# Reading a Cupin Surface: Nonpolar Strands Beside a Polar Loop

How does a binder hold a surface that is greasy in one place and polar, even positively charged, a short step away? That is the problem posed by this site on the Cupin 2 conserved barrel domain-containing protein from Gammaproteobacteria. Cupins are named for their barrel-shaped fold, and the site lies across strands and loops of that barrel. The binder is a nanobody, a single antibody domain that reaches its target mainly through three loops, CDR1, CDR2 and CDR3.

Every structure and every outcome described here is calculated by a model; none is measured.

Target sequence: MTRQNRTINLCVTLLFCAPYSLAASSGQREVVLNNADVEVVRLTYPAGTESGMHTHTYDNRVVYFIKGGTLILIPEDSRKPSTKLLATDGQTLFLPATTHNVRNIGKMEVVILETELK

Starting binder sequence: QVQLVESGGGLVQPGGSLRLSCAASGFLISNAVMGWYRQAPGKQRELVARFIPDDPSNYADSVKGRFTISGDNAKNTVYLQMNSLKPEDTAVYYCNAQIVRLNGYLDEEDYWGQGTQVTVSS

Structure prediction before any mutation:
């Protein structure tokens, strides 16, 4: 008779699924306002973190840099060039829909208020 | 005026090496994302290498360990050292500079060299 249920439940799974050390490489996304017209999110990128590949499906968005820094925008299509964005505090950009990964390659945290225009 | 001038292509035997150079003018390479792309006949252009400090995704899987991108800010020049060349590395190699202007929009300006042919054949 094995003790399969109990000890295996130890769920060594917990240890192997040990909490996202990979998540430590990801930035944070907090929805701060969402209504029929806009979705506003706060994005926080500690140094060396990234968003992961994601799609902005609305046609346009406005981003405001609460804390600026150096970001690389990496398009989904590897045939297309990456974009280095050197942003300062208080900078505002109007950006179209895209699919990309955003990486903080600077040494300081970047904080963005991003407003999707529905 | 932005210019990218590539050099160093040629014919080489399998297992050989080449060093490509891309001399840039009209901007500082430190302010751009510099990269090397290649296009084989009948195929889409693909990323080979890009110059982002300490980034393991700088290289296409097919060239990792064989190719090295580097930069010389003083000469405003980017290099691609290509070792252990294989027939499938045969392509036109392009230097690329992605330059961004921030004017309330993200104005991306792509600049490409004319390309340099690399042919790996017995």
């Amino acid at each position: 008779m094995t003790r399969q249920n109990r000890t295996i439940n130890l769920c060594v799974t917990l240890l192997f699924c040990a909490p996202y050390s990979l998540a430590a490489s990801s930035g944070q996304r907090e929805v701060v306002l969402n209504n029929a017209d806009v979705e506003v999110v706060r994005l926080t990128y500690p140094a060396g973190t990234e968003s992961g590949m994601h799609t902005h499906t609305y046609d346009n968005r406005v981003v405001y840099f609460i804390k600026g820094g150096t970001l690389i925008l990496i398009p989904e299509d590897s045939r297309k060039p990456s974009t280095k964005l050197l942003a300062t505090d208080g900078q505002t950009l109007f950006l179209p829909a895209t699919t990309h990964n955003v990486r903080n390659i600077g040494k300081m945290e970047v904080v963005i208020l991003e407003t999707e225009l529905k | 005026q932005v210019q990218l001038v590539e050099s160093g292509g040629g014919l080489v035997q399998p297992g050989g090496s080449l060093r490509l150079s891309c001399a840039a003018s009209g901007f500082l390479i430190s302010n751009a994302v510099m990269g090397w792309y290649r296009q084989a006949p009948g195929k889409q252009r693909e990323l080979v290498a890009r110059f982002i400090p300490d980034d393991p995704s700088n290289y296409a899987d097919s060239v990792k360990g064989r190719f090295t991108i580097s930069g010389d800010n003083a000469k405003n020049t980017v290099y691609l050292q290509m070792n252990s060349l294989k027939p499938e590395d045969t392509a036109v190699y392009y230097c690329n500079a992605q330059i961004v202007r921030l004017n309330g929009y993200l104005d991306e300006e792509d600049y490409w060299g004319q390309g340099t042919q690399v042919t790996v054949s017995s």

Binder residues are counted straight along the chain, not by an antibody numbering scheme. On the target, Ile72, Ile74, Leu85, Leu93 and Leu95 offer nonpolar surface, while the loop from Ser78 to Ser82 offers polar groups and the charges of Arg79 and Lys80. Arg103 adds another positive charge. In each trial, swaps are made in the parent sequence, the best design so far.

## The third loop at Pro81 and Thr83

Trial 1 is E108L. The binder's Glu108, in CDR3, hydrogen-bonds to target Thr83 and rests against it. Does E108L leave the binder holding the target better or worse than the parent sequence?

Prediction: Worse. The parent stays unchanged. The model does not place Leu108 reliably, so its contacts cannot be read. A likely reason is that leucine's side chain cannot hydrogen-bond to Thr83 as glutamate's can.

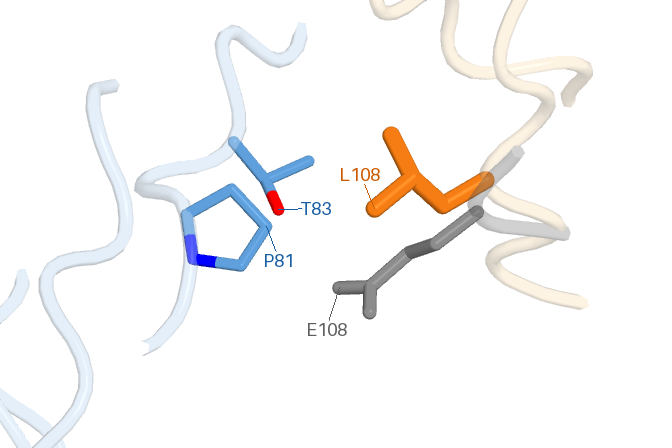
Close-up of E108L, with the old side chain gray, the new one orange and target residues Pro81 and Thr83 blue. The close-ups each come from a single predicted structure, whose polar contacts are dashed; the text goes by what most predictions agree on, which may be fewer bonds.

Trial 2 is Q98H. Gln98, also in CDR3, touches target Pro81 and Thr83. Is Q98H likely to make the binder stickier toward the target?

Prediction: Yes, much stickier, and His98 joins the parent sequence. It keeps both contacts and adds a hydrogen bond to Thr83; elsewhere, the binder's Asn31 now meets target Leu86. Histidine's aromatic ring, which can also hydrogen-bond, probably suits this mixed patch.

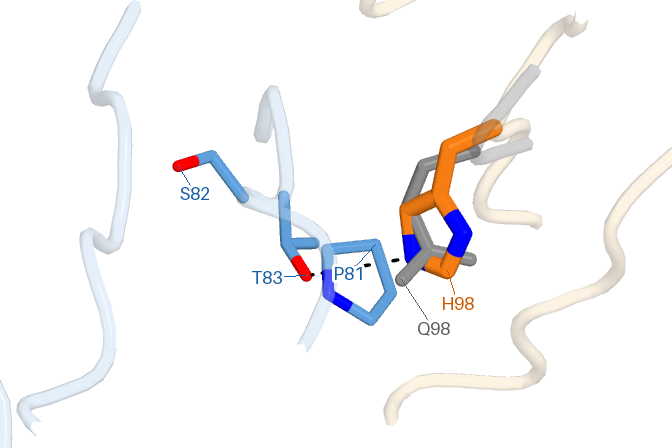
Close-up of Q98H beside target residues Pro81, Ser82 and Thr83.

## The first and third loops along the strands

Trial 3 joins V33L in CDR1 with L106F in CDR3. Val33 touches target Thr83 and Lys84; Leu106 sits on Leu85 and Leu95. Does the pair disrupt the binder's association with the target?

Prediction: Yes, severely, and the parent is kept. Leu33 now meets Ser82 instead of Thr83 and Lys84, while Phe106 keeps both leucines and adds Leu73. The lost CDR1 contacts may matter, but the pairing hides which swap does the harm.

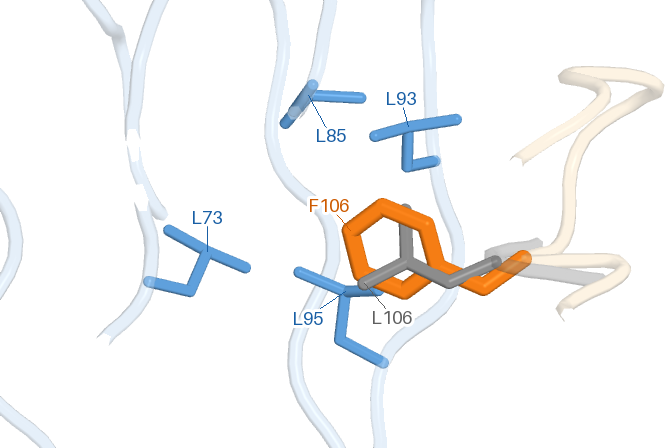
Close-up of L106F beside target residues Leu73, Leu85, Leu93 and Leu95.

Trial 4 is V100R. Val100, in CDR3, makes a nonpolar contact with target Thr83. Should we expect V100R to leave binding intact, or change it?

Prediction: Change it, much for the worse; Val100 stays. Arg100 has no dependable modelled position. Arginine is far larger than valine and charged, so it may simply fit poorly here.

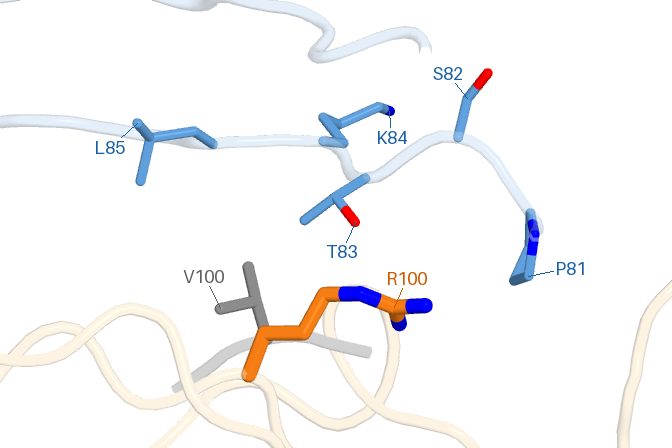
Close-up of V100R beside target residues Pro81, Ser82, Thr83, Lys84 and Leu85.

## The second loop beside Ile72 and Arg103

Trial 5 pairs I52H in CDR2 with H98Y in CDR3. Ile52 lies against target Ile72; His98 touches Pro81 and Thr83 and hydrogen-bonds to the latter. Is this variant a downgrade from the parent sequence?

Prediction: Yes, a steep one, and neither swap is kept. Neither new side chain is placed with confidence. Polar histidine may be a poor partner for Ile72, but the trial cannot separate that from the loss of His98.

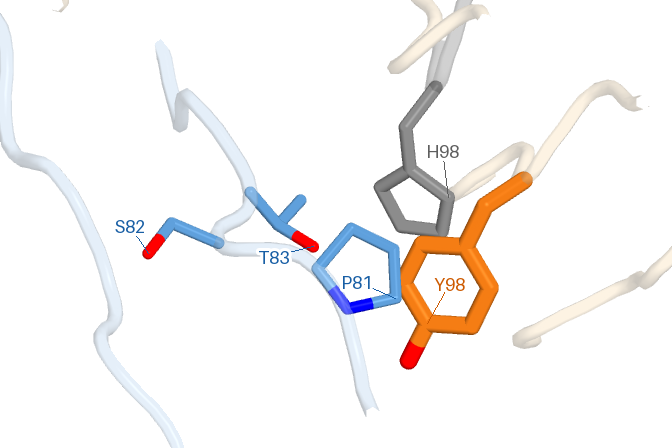
Close-up of H98Y beside target residues Pro81, Ser82 and Thr83.

Trial 6 pairs P53R in CDR2 with G104A in CDR3. Pro53 touches target Ile105, and its backbone hydrogen-bonds to Arg103. Gly104 forms a backbone-to-backbone hydrogen bond with Phe94. Is the result better or worse than the parent sequence?

Prediction: Far worse, so the parent stands. Arg53 finds no stable partner, whereas Ala104 keeps its backbone bond. The binder's Leu102 also loses Leu93. Placing arginine near the target's own Arg103 could be unfavorable, though the blame cannot be assigned to one swap.

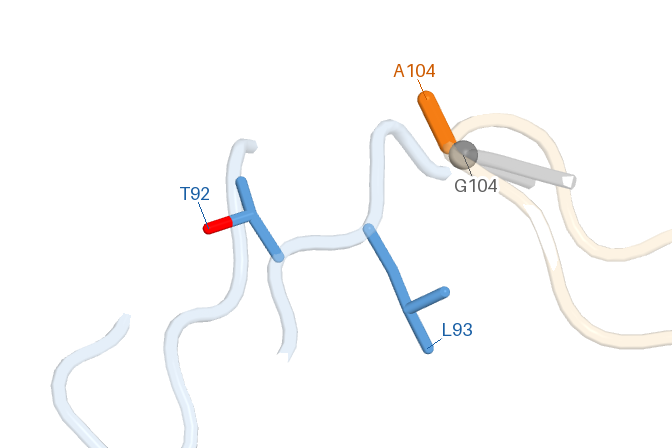
Close-up of G104A beside target residues Thr92 and Leu93.

Trial 7 pairs R50K with P53F, both in CDR2. Arg50 hydrogen-bonds to target Ser82; Pro53 has the Ile105 and Arg103 contacts just described. Is the pair likely to make the binder stickier?

Prediction: Yes, stickier, and both swaps enter the parent sequence. Lys50 keeps Ser82 and adds hydrogen bonds to the backbone of Ser78 and Lys80. Phe53 covers Ile74 and Arg103, and the binder's Leu47 gains Arg79. The salt bridge from the binder's Asp55 to Arg103 disappears. The new contacts plausibly outweigh it, but the two swaps share any credit.

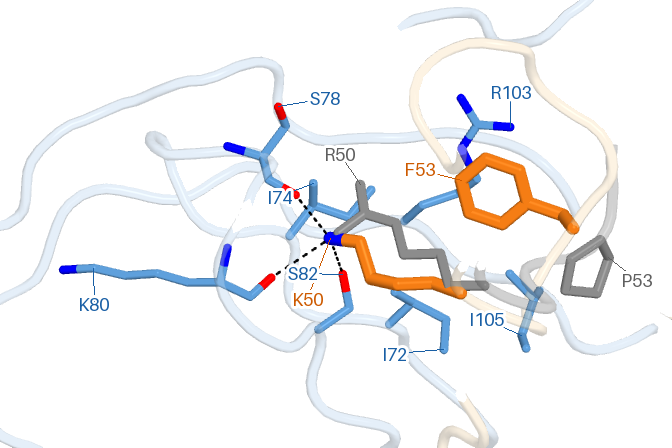
Close-up of R50K and P53F beside target residues Ile72, Ile74, Ser78, Lys80, Ser82, Arg103 and Ile105.

Trial 8 is K50L. Lys50 now holds Ser82 and the backbone of Ser78 and Lys80. Does K50L disrupt the association?

Prediction: Yes, association is weakened, and Lys50 remains. Leu50 rests on Pro81 instead, and Val100 loses Thr83. Leucine's nonpolar side chain cannot replace the hydrogen bonds, which probably explains the drop.

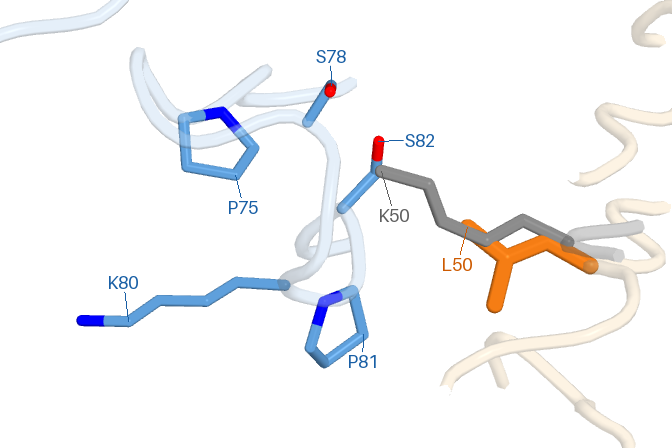
Close-up of K50L beside target residues Pro75, Ser78, Lys80, Pro81 and Ser82.

Trial 9 returns to V100R, now with Lys50 and Phe53 in place. Val100 still touches target Thr83. Does binding stay intact or change?

Prediction: It changes, much for the worse, and Val100 is kept. Once more the model gives Arg100 no trustworthy position. Size and charge remain the likeliest objections, and the altered CDR2 does not remove them.

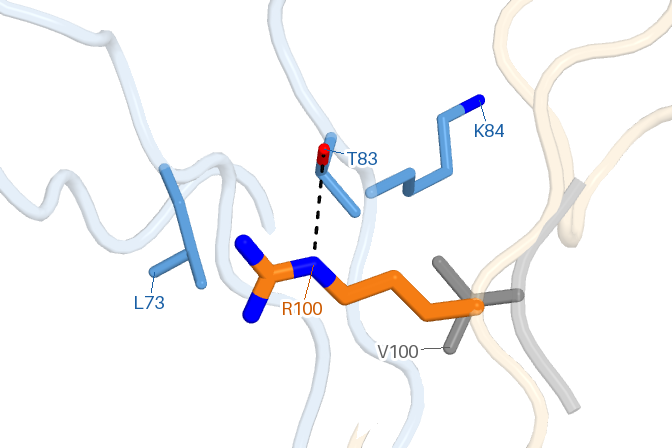
Close-up of V100R in the updated parent beside target residues Leu73, Thr83 and Lys84.

Trial 10 is V33H. In this parent, Val33 of CDR1 touches target Ser82, Thr83 and Lys84. Should V33H be considered a downgrade?

Prediction: Yes, a large one; Val33 stays. His33 keeps Ser82, adds Pro81 and hydrogen-bonds to the Ser82 backbone, but leaves Thr83 and Lys84. Phe53 gains Ile105, and the Asp55 salt bridge to Arg103 returns. With so much gained, the contacts do not account for the size of the fall.

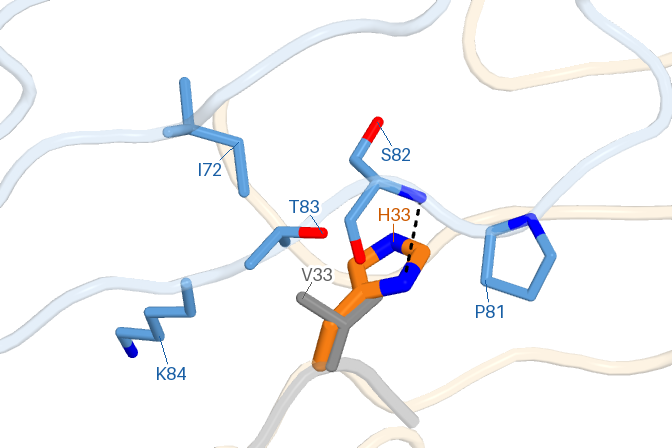
Close-up of V33H beside target residues Ile72, Pro81, Ser82, Thr83 and Lys84.

Trial 11 is F53T. Phe53 covers target Ile74 and Arg103. Does F53T bind better or worse than the parent sequence?

Prediction: Worse, so Phe53 is retained. Thr53 only grazes Lys84 and Ile105. The Asp55 salt bridge returns, but Leu47 loses Arg79 and Lys50 loses the Ser78 backbone. Threonine is smaller and has no aromatic ring, so it probably covers too little surface.

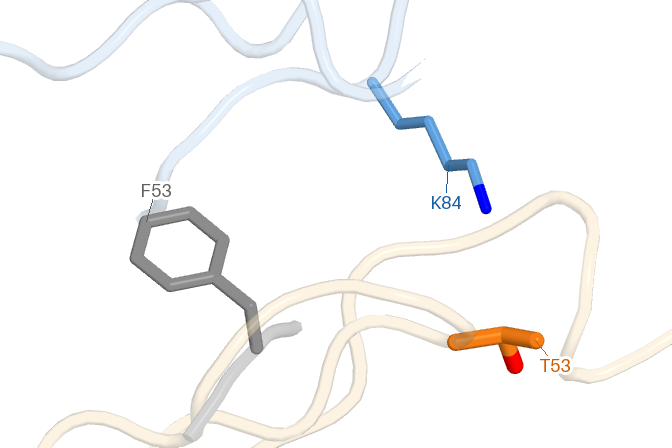
Close-up of F53T near target Lys84, with the old binder laid onto the new pose.

## Return to Pro81 and Thr83

Trial 12 is H98N. His98 touches target Pro81 and Thr83, with a hydrogen bond to Thr83. Is H98N likely to make the binder stickier?

Prediction: No, far less sticky, and His98 stays. Asn98 keeps only Pro81. Val100 loses Thr83 and Leu106 loses Leu85, though Phe53 gains Ile72. Asparagine is smaller and lacks the aromatic ring, which probably leaves the patch less well filled.

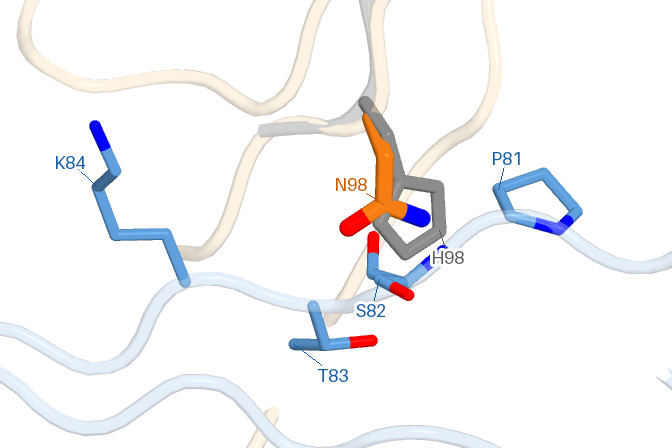
Close-up of H98N beside target residues Pro81, Ser82, Thr83 and Lys84.

Trial 13 is H98S, at the same position and with the same starting contacts. Does H98S disrupt the association?

Prediction: Yes, badly, and the parent is unchanged. Ser98 hydrogen-bonds to the Ser82 backbone but gives up Pro81 and Thr83, and Leu106 again loses Leu85. Serine is smaller still, so one new polar contact probably cannot make up for the missing ring.

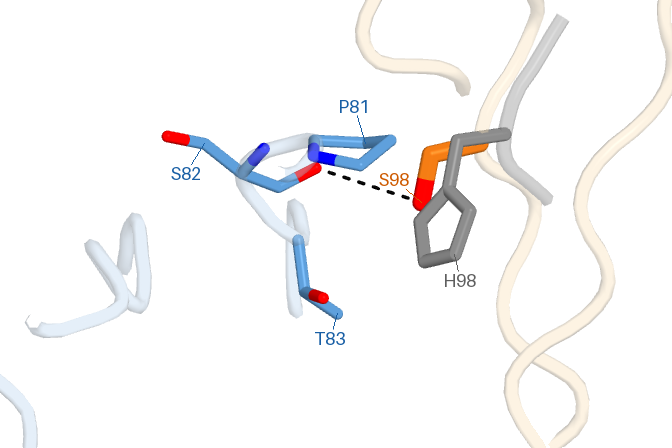
Close-up of H98S beside target residues Pro81, Ser82 and Thr83.

Trial 14 pairs V33I with F53L. Val33 touches Ser82, Thr83 and Lys84; Phe53 covers Ile74 and Arg103. Does binding stay intact or change?

Prediction: It changes, much for the worse, and neither swap is kept. Ile33 holds all its old contacts and adds Ile72. Leu53 holds nothing consistently, Leu47 loses Arg79, and Lys50 loses the backbone of Ser78 and Lys80. The visible losses lie around CDR2, which hints at F53L without proving it.

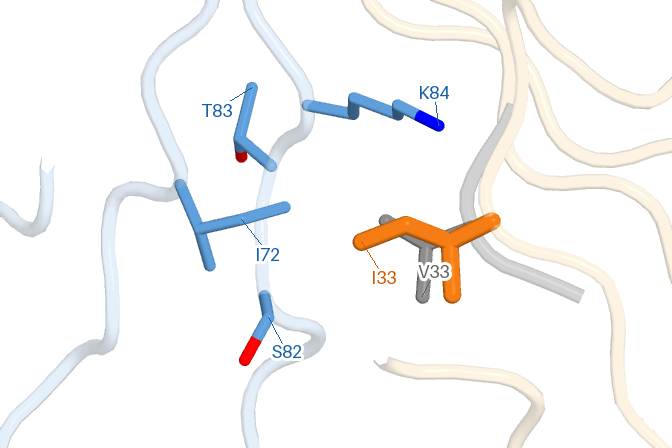
Close-up of V33I beside target residues Ile72, Ser82, Thr83 and Lys84.

Trial 15 pairs F53E with H98N. The old residues make the same contacts as before: Phe53 with Ile74 and Arg103, His98 with Pro81 and Thr83. Is the variant a downgrade?

Prediction: Yes, a large one, and the parent stands. Glu53 merely brushes Lys84. Asn98 this time keeps Pro81 and the Thr83 hydrogen bond, and adds Ser82. Asp55 regains Arg103, but Leu47 loses Arg79 and Lys50 loses both backbone partners. Losing Phe53's broad nonpolar surface may contribute, but the swaps cannot be separated.

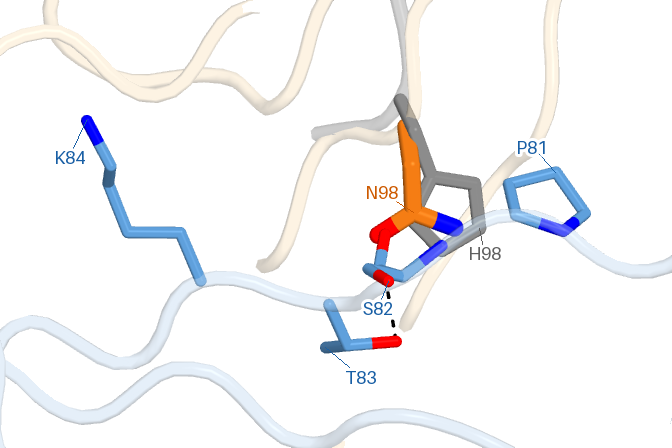
Close-up of H98N, from the pair with F53E, beside target residues Pro81, Ser82, Thr83 and Lys84.

## Ile72, the polar loop and Thr83

Trial 16 is I52L. Ile52, in CDR2, lies against target Ile72. Does I52L bind better or worse than the parent sequence?

Prediction: Neither; binding looks about equal, and Ile52 is kept. Leu52 makes the same contact. The two side chains are similar in size and both nonpolar, so the exchange probably costs little.

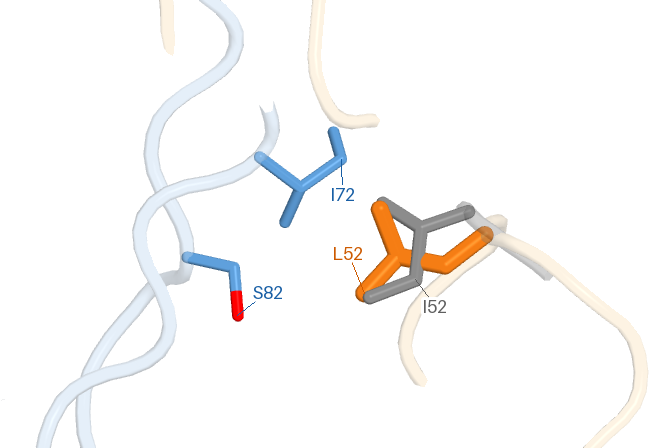
Close-up of I52L beside target residues Ile72 and Ser82.

Trial 17 is K50N. Lys50 hydrogen-bonds to Ser82 and to the backbone of Ser78 and Lys80. Is K50N likely to make the binder stickier?

Prediction: No, less sticky, so Lys50 stays. Asn50 makes only slight contact with Pro81. Phe53 loses Ile74 and Arg103, while Asp55 regains its salt bridge. Asparagine is polar but shorter than lysine, and probably cannot reach the same partners.

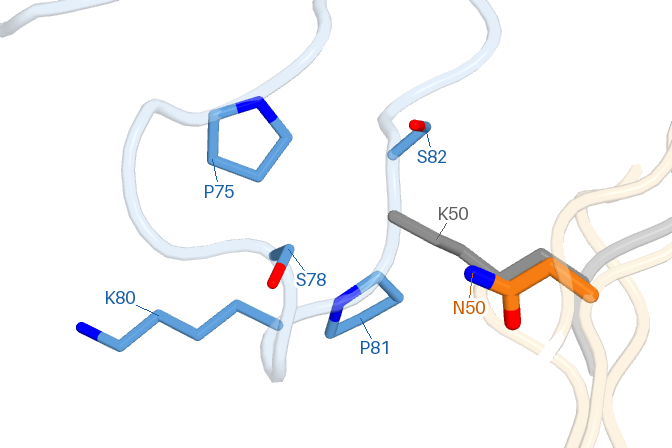
Close-up of K50N beside target residues Ser78, Lys80, Pro81 and Ser82, with Pro75 nearby.

Trial 18 is V100A. Val100 touches target Thr83. Does V100A disrupt the association?

Prediction: No, association is promoted, and Ala100 joins the parent sequence. It makes only faint contact with Thr83, Lys84 and Leu85, and Leu102 loses Leu85. The contacts do not explain the gain; a smaller side chain may relieve crowding.

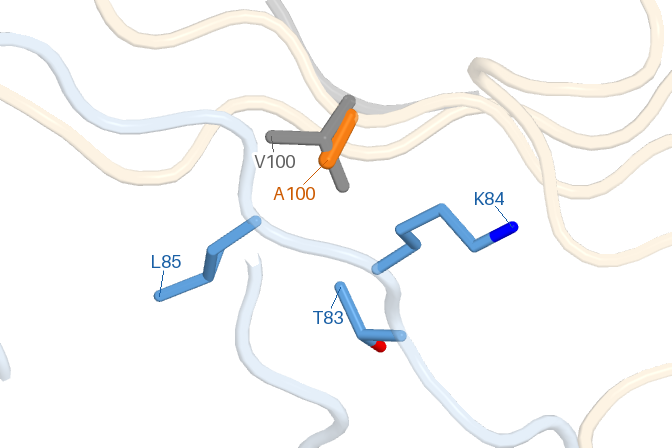
Close-up of V100A beside target residues Thr83, Lys84 and Leu85.

The overall best is therefore the design carrying Q98H, R50K, P53F and V100A, predicted to bind far better than the starting binder.

Final binder sequence: QVQLVESGGGLVQPGGSLRLSCAASGFLISNAVMGWYRQAPGKQRELVAKFIFDDPSNYADSVKGRFTISGDNAKNTVYLQMNSLKPEDTAVYYCNAHIARLNGYLDEEDYWGQGTQVTVSS

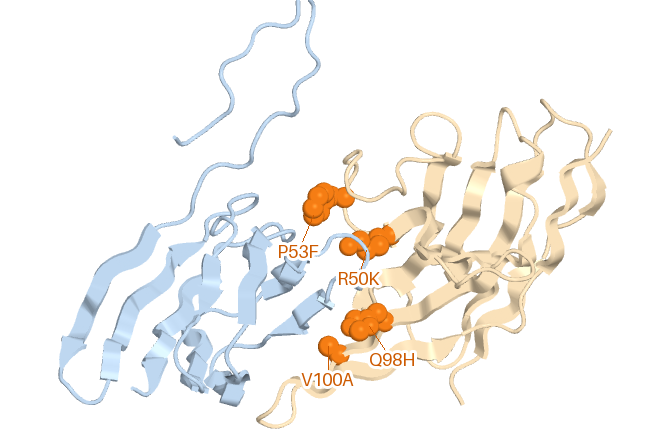
The whole final complex, with the target pale blue, the binder pale orange and the side chains that differ from the start shown as orange spheres.

## What this target wants from a binder

At position 98, facing Pro81 and Thr83, the predictions favor histidine: glutamine, asparagine and serine all fall well short in single swaps. Tyrosine is tested only alongside I52H, so its own effect stays open. At position 100 they favor a small nonpolar side chain, alanine over valine, and reject arginine in two different parents.

Position 50 favors lysine, which reaches the polar loop; leucine and asparagine both lose those hydrogen bonds. Position 53 favors phenylalanine over threonine. Leucine and glutamate there also accompany poor results, but only in pairs. Because R50K and P53F arrive together, their separate gains over the starting residues are unknown.

Position 52 accepts isoleucine or leucine against Ile72. Valine is the safest choice at position 33, where histidine fails alone and leucine and isoleucine fail only in company. Glutamate is favored over leucine at position 108, beside Thr83. Gly104 and Leu106 are changed only within pairs, so keeping them is caution rather than a proven need.

The predictions advise against a bulky charge at position 100, a lost ring at 98 or 53, and a side chain at 50 that cannot reach the polar loop. They also warn against counting contacts: the Asp55 salt bridge to Arg103 returns in several weaker variants, and is absent from the predicted best.